The surface that the binder covered on its target, a DUF4267 domain-containing protein from Actinomycetes, was mostly helical, with leucines, alanines and a tryptophan set among charged residues. All structures and binding changes described here came from a computational model, and none was measured.

Target sequence: MSNNIPALLLSTLRTVGGGAILAPALGAKVFGIPDDGEGRYLVRLFAARNLAFVGGLLLSRGTARRLWFQAGIACDTLDVAAGLLAYREGKPTKSATVDTGAALLATLLGIAGLRADRGRSSGSDDD

Starting binder, a 93-residue minibinder: NKEEEEKEELKISRTIIVEILKIQAKAKFKFEKKRLEEKLKKTKDEKEKEKIKKELERVKLFYALEMVVVEKFPDSDASIDDPEILSKLLKLI

Co-folded model of the target and the binder:
């Protein structure tokens, strides 16, 4: 973990996003979601996902840890796609730009982190 | 026992990932669908109605894409270059 700088940066980013579980009204504003019961529920689910991925990378090793990296890359790529489609609909907000940028950064950090993790674990091949 | 622990860790991780992603995708779909359907009921202009209907189709297609990704992902080698995932992405565009 300490020698995998992309994974550390990714976990930091996700911990910040996970903070919305405690402040869903603020999260709703940042994400551009209506601040109502359904919107707050969505914010809390997103925050829970971020915290789960932080925990998964922290607590998992080997193949399970690679699965958490791959899941994160898949999710973040889909979030980038969703952000790009929002732009095509002609109503980008500051929130859409922030969300798309964060998702792209997380995707790149996830790929780099996975590569760094595979390079490290090659010396202790347990396959 | 170490091999058994590794298999259990992978199984637990796969289960948690799949369930979290499914729950989020379904909640997001219900939220977006409900909002667009309510907007459609309040809209009288036929051009605006057609825009809302197209937006609703995109939401349905994106949900279908998310579910394919979730179902294929636990097979460990799924990636962004998977032909089925790429095909669904292209249909959204």

The binder's first helix ran past target A64, W68, R49 and L42, while its second lay against target L78, A82 and L85. Each variant was built on, and compared with, the working design, the best one found up to that point.

L21M+K51D outperformed the starting binder in silico. In the first helix, L21 had touched target R49 and C75, whereas the more flexible methionine rested on C75 alone. Position 51 made no lasting contact as either residue. Elsewhere, binder E5 and E9 gained salt bridges to target R61, and binder E66 met target L78. Neither substitution could be credited separately, and both entered the working design.

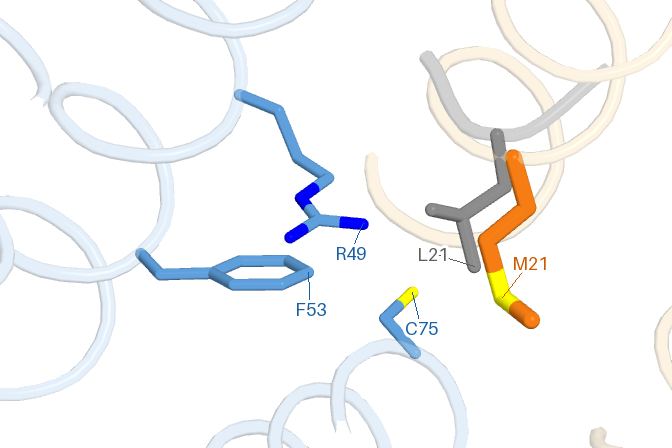
L21M beside target R49, F53 and C75, with the old side chain in gray, the new one in orange and target residues in blue. Throughout, dashed lines are the polar contacts of just the one model drawn; the description keeps to bonds found in a majority of the models.

With L10M+E55I, predicted binding was essentially unchanged, so the pair was not kept. Methionine covered target T63, A64 and L67 just as leucine had. Isoleucine at 55 still touched target E89 and removed a pairing of negative charges, but the salt bridges to target R61 disappeared. Small gains and losses may have cancelled.

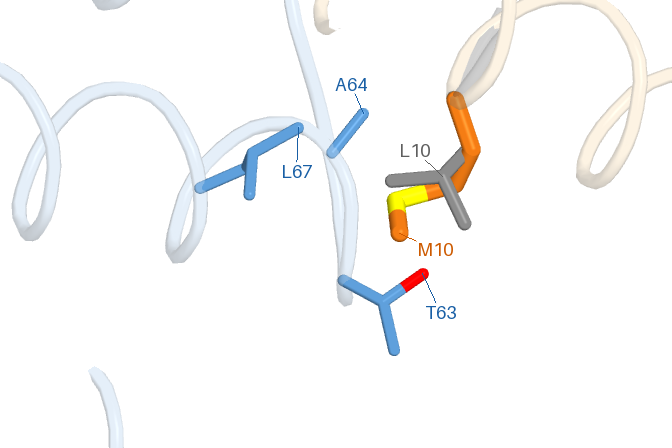
L10M with target T63, A64 and L67.

R14L+F62S was predicted to bind more weakly. Leucine at 14 preserved the arginine's contact with target L67. In the second helix, F62 had spread over target L78, A81 and A82, but serine only grazed A82. The binder shifted and lost its salt bridges to target R61 and K91. Alanines leave room for a large nonpolar partner, so removing the ring was the likelier cause.

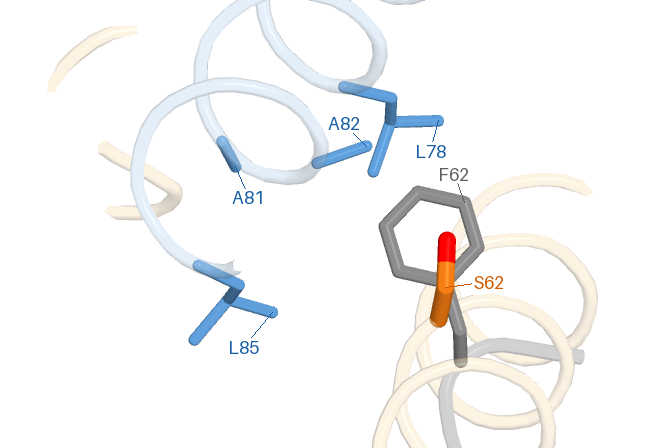
F62S with target L78, A81, A82 and L85.

Q24N+I93L performed on a par with the working design in silico and was set aside. Q24 had only brushed target F46 and R49, while asparagine settled against L45 and R49. At the binder's C-terminus, leucine reached target L84 and L85 and retained the backbone hydrogen bond to R88. The added contacts brought no net predicted benefit.

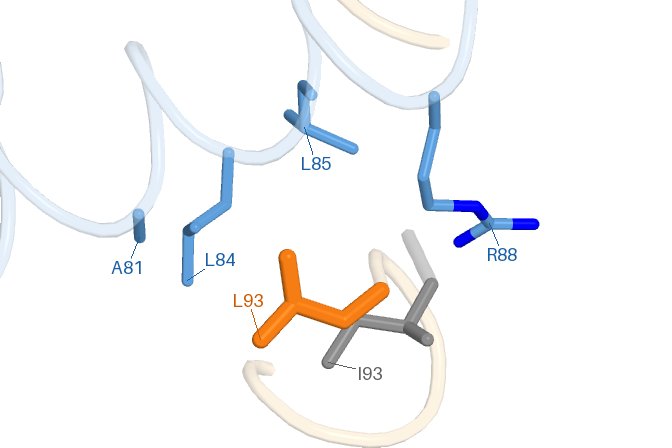
I93L with target A81, L84, L85 and R88.

E9Y+I20P underperformed by a wide margin in silico. Tyrosine stayed against target S60 and A64 and hydrogen-bonded to S60, but gave up the glutamate's salt bridge and hydrogen bond to R61. Proline lost the contact I20 had made with target R49, and binder S13 no longer hydrogen-bonded to target W68. Proline lacks the amide hydrogen a helix needs, so distortion of the first helix was plausible, though the tyrosine may have contributed.

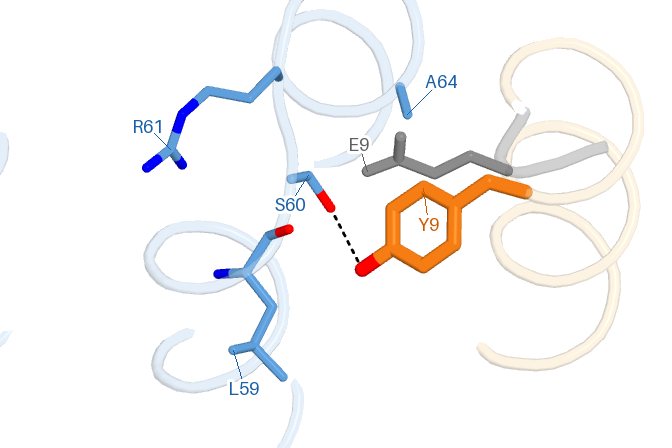
E9Y with target L59, S60, R61 and A64.

For S13Q+F62L, the model predicted weaker binding. S13 had both nestled against target W68 and hydrogen-bonded to it. The longer glutamine formed hydrogen bonds to W68 and S60 but lost the close packing, and the links to target R61 vanished. Leucine at 62 reached only target A82. Both replacements for F62 thus covered less surface, although neither was tested alone.

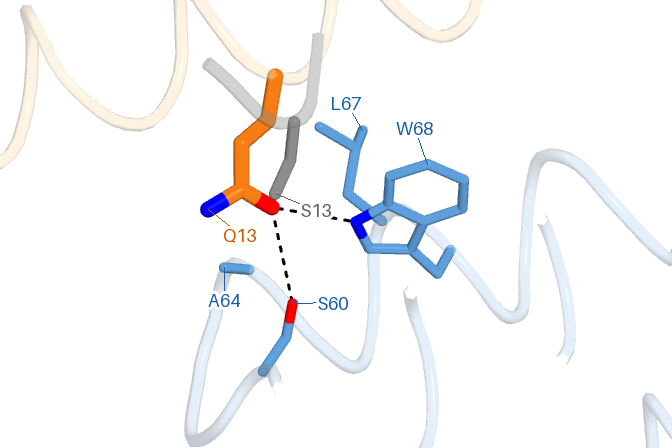
S13Q with target S60, A64, L67 and W68.

L10I was predicted to bind more tightly and joined L21M and K51D in the working design. Isoleucine kept target T63 and A64 but let go of L67, as did binder R14, and the salt bridges to target R61 were lost. Those bridges were evidently dispensable in the model. A side chain branched near the backbone may have fitted this spot better than leucine or methionine, but the contacts alone did not explain the gain.

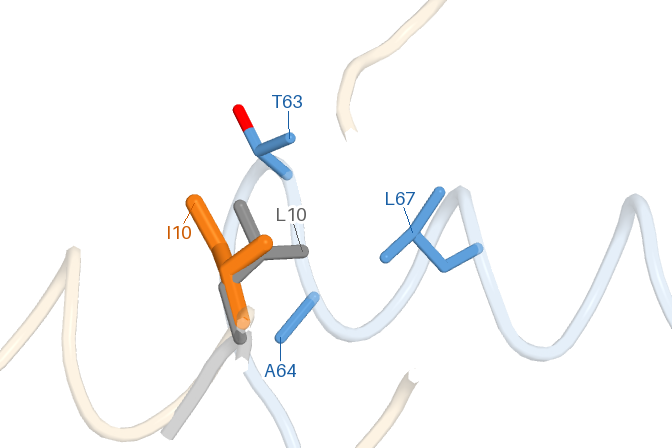
L10I with target T63, A64 and L67.

F73H underperformed the new working design in silico. From a binder loop, F73 had lain across target L67, Q70 and A71. Histidine held the latter two but lost L67, and the backbone hydrogen bond from binder A78 to target Q70 also disappeared. A smaller, more polar ring was probably a poorer cover for this largely nonpolar patch.

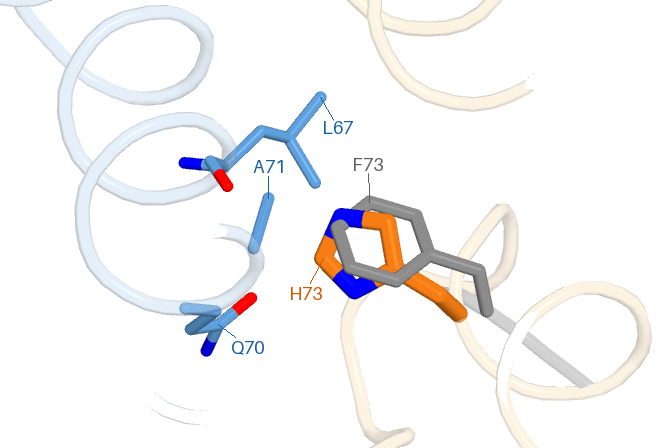
F73H with target L67, Q70 and A71.

Much weaker binding was predicted for S13F. Phenylalanine touched target A64 and W68 but could not supply the serine's hydrogen bond to W68. Its neighbors suffered too: binder E9 lost target A64 and the R61 backbone, and binder I16 came off W68. Together with the glutamine variant, this suggested a tight space suited to a small polar residue.

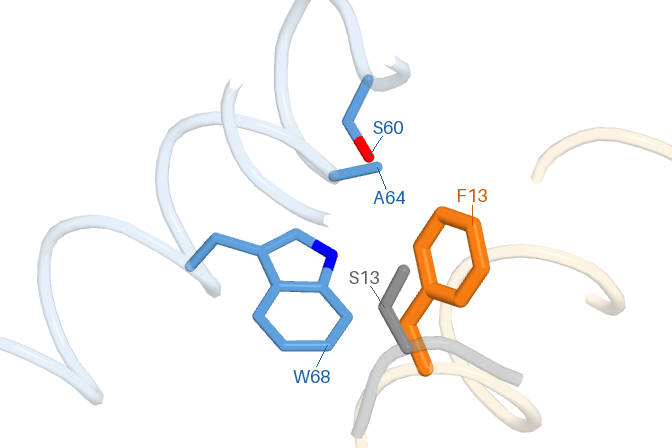
S13F with target S60, A64 and W68.

R35H+S79P left predicted binding about where it was and was not carried forward. Neither original residue had a persistent contact in the working design. Histidine skimmed target P34 and proline skimmed target Q70, while binder F31 picked up P34. These peripheral positions appeared tolerant, and unlike position 20, position 79 lay in a loop, where proline is more easily accommodated.

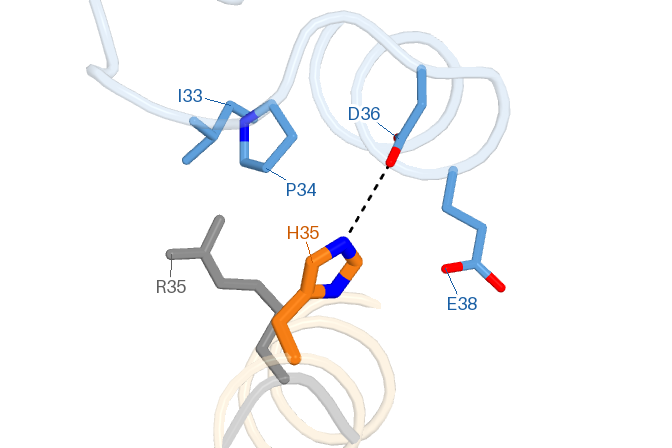
R35H with target I33, P34, D36 and E38.

E46K+R58M underperformed in silico. Position 46 stayed clear of the target with either charge. R58 had formed a salt bridge with target E89, despite lying near the positive R88, and methionine traded this for nonpolar contact with L85. Binder I93 also lost its backbone hydrogen bond to target R88. The charge pair may have steadied this edge, although an indirect effect of E46K could not be excluded.

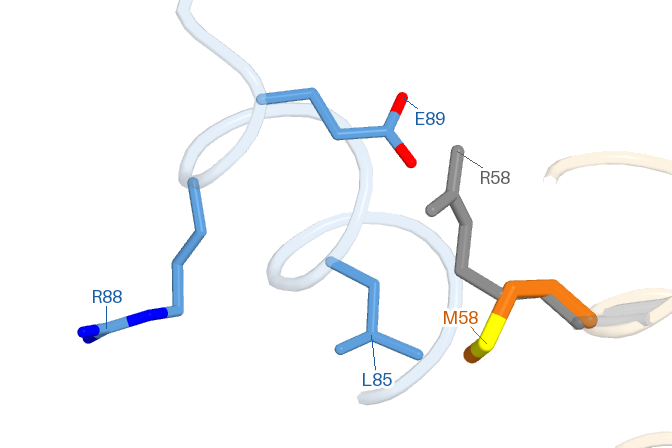
R58M with target L85, R88 and E89.

I10Q+L92Q was predicted to bind far more weakly. Glutamine at 10 left target T63 and A64 for L67. In the third helix, L92 had rested on target L85 and made a backbone hydrogen bond to R88, but its replacement did neither, and binder I93 lost R88 as well. Polar amides had replaced nonpolar side chains at two separate sites, and either or both could have been responsible.

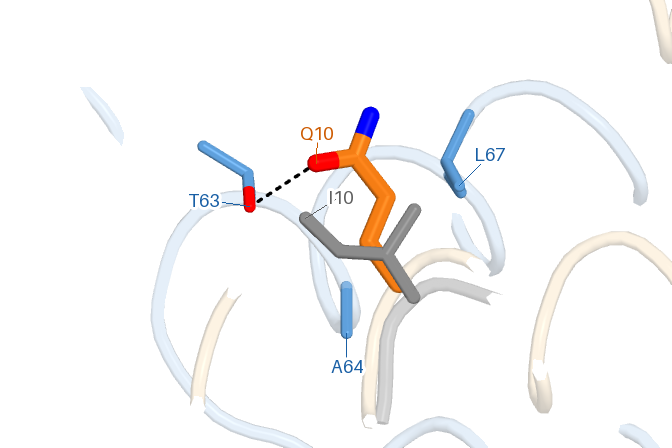
I10Q with target T63, A64 and L67.

The model had I17V+L86I binding more weakly. I17 had spanned target L67, W68 and A71, and valine, one carbon smaller, no longer reached L67. Position 86 had no sustained target contact before or after. Poorer filling around W68 was the more direct explanation, though L86I might have altered the binder's own packing.

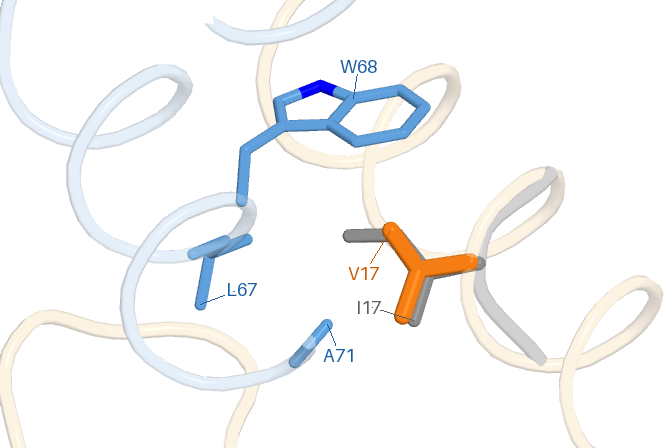
I17V with target L67, W68 and A71.

I16L+F31K underperformed severely in silico. Leucine at 16 maintained the contact with target W68. F31, however, had sat among target I33, E38, G39 and L42, and lysine retained only L42, forming no salt bridge with the nearby glutamate. Binder L65 also lost target L78. The pattern suggested that this site called for a broad nonpolar ring more than a complementary charge.

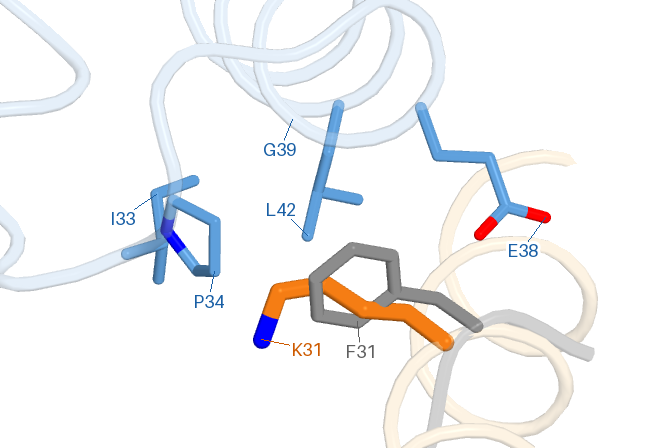
F31K with target I33, P34, E38, G39 and L42.

Q24P was predicted to bind more weakly. Proline pressed against target F46 and R49, which glutamine had only brushed, and binder I20 and K28 gained contacts too. Farther away, binder K34 and E55 lost their packing against target E38 and E89, respectively. Since asparagine had been tolerated here in a paired variant, strain on the helix probably outweighed the extra contacts.

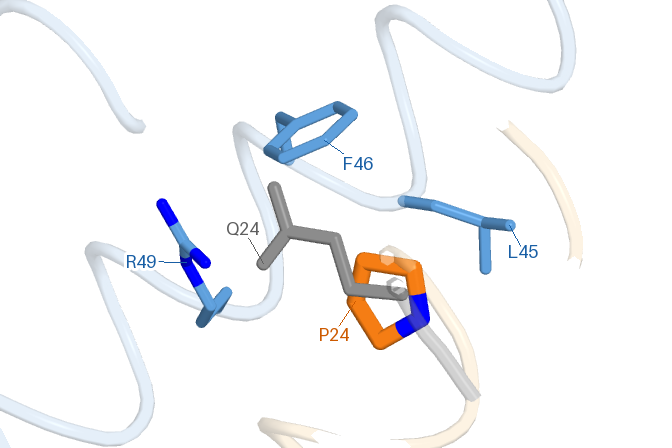
Q24P with target L45, F46 and R49.

I23S+D77N underperformed in silico. Serine kept only a trace of the contact between I23 and target L45. In the binder loop, D77 had formed salt bridges with target R66 and R118, but the similarly sized, neutral asparagine engaged neither, and binder A78 lost its hydrogen bond to target Q70. Nonpolar packing and charge pairing were lost together, so their shares could not be separated.

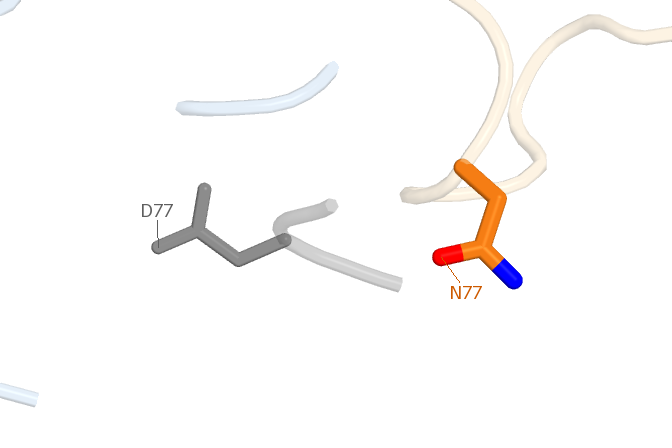
D77N, with the old binder laid onto the new pose and no target residue close enough to be drawn.

The best design overall therefore carried L10I+L21M+K51D. It was predicted to bind far more tightly than the starting binder, with a confidently modelled interface.

Final sequence: NKEEEEKEEIKISRTIIVEIMKIQAKAKFKFEKKRLEEKLKKTKDEKEKEDIKKELERVKLFYALEMVVVEKFPDSDASIDDPEILSKLLKLI

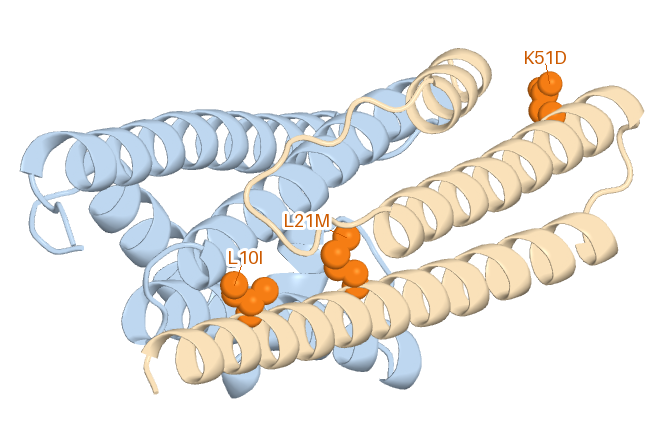
The whole final complex, with the target in pale blue, the binder in pale orange and side chains that differ from the start as orange spheres.

The predictions favored an unbroken first helix with closely fitted side chains: isoleucine at binder position 10 against target T63 and A64, a small hydrogen-bonding serine at 13 beside target W68, and phenylalanine at 73 in the loop over target L67 and A71. Support from paired substitutions was less direct. It pointed to phenylalanine at binder 31 near target I33 and L42 and at 62 over target L78, A81 and A82, along with nonpolar I17, I23 and L92 on the binder. M21, against target C75, was favored in combination with D51. At the edges, the model appeared to prefer a positive charge at binder 58 for target E89 and a negative one at 77 for target R66 and R118.

The changes to avoid, by these predictions, were proline within the first helix, bulk at position 13, and smaller or more polar replacements for the nonpolar anchors. Extra contacts were no reliable guide on their own, and how well each side chain fitted its site seemed to matter more.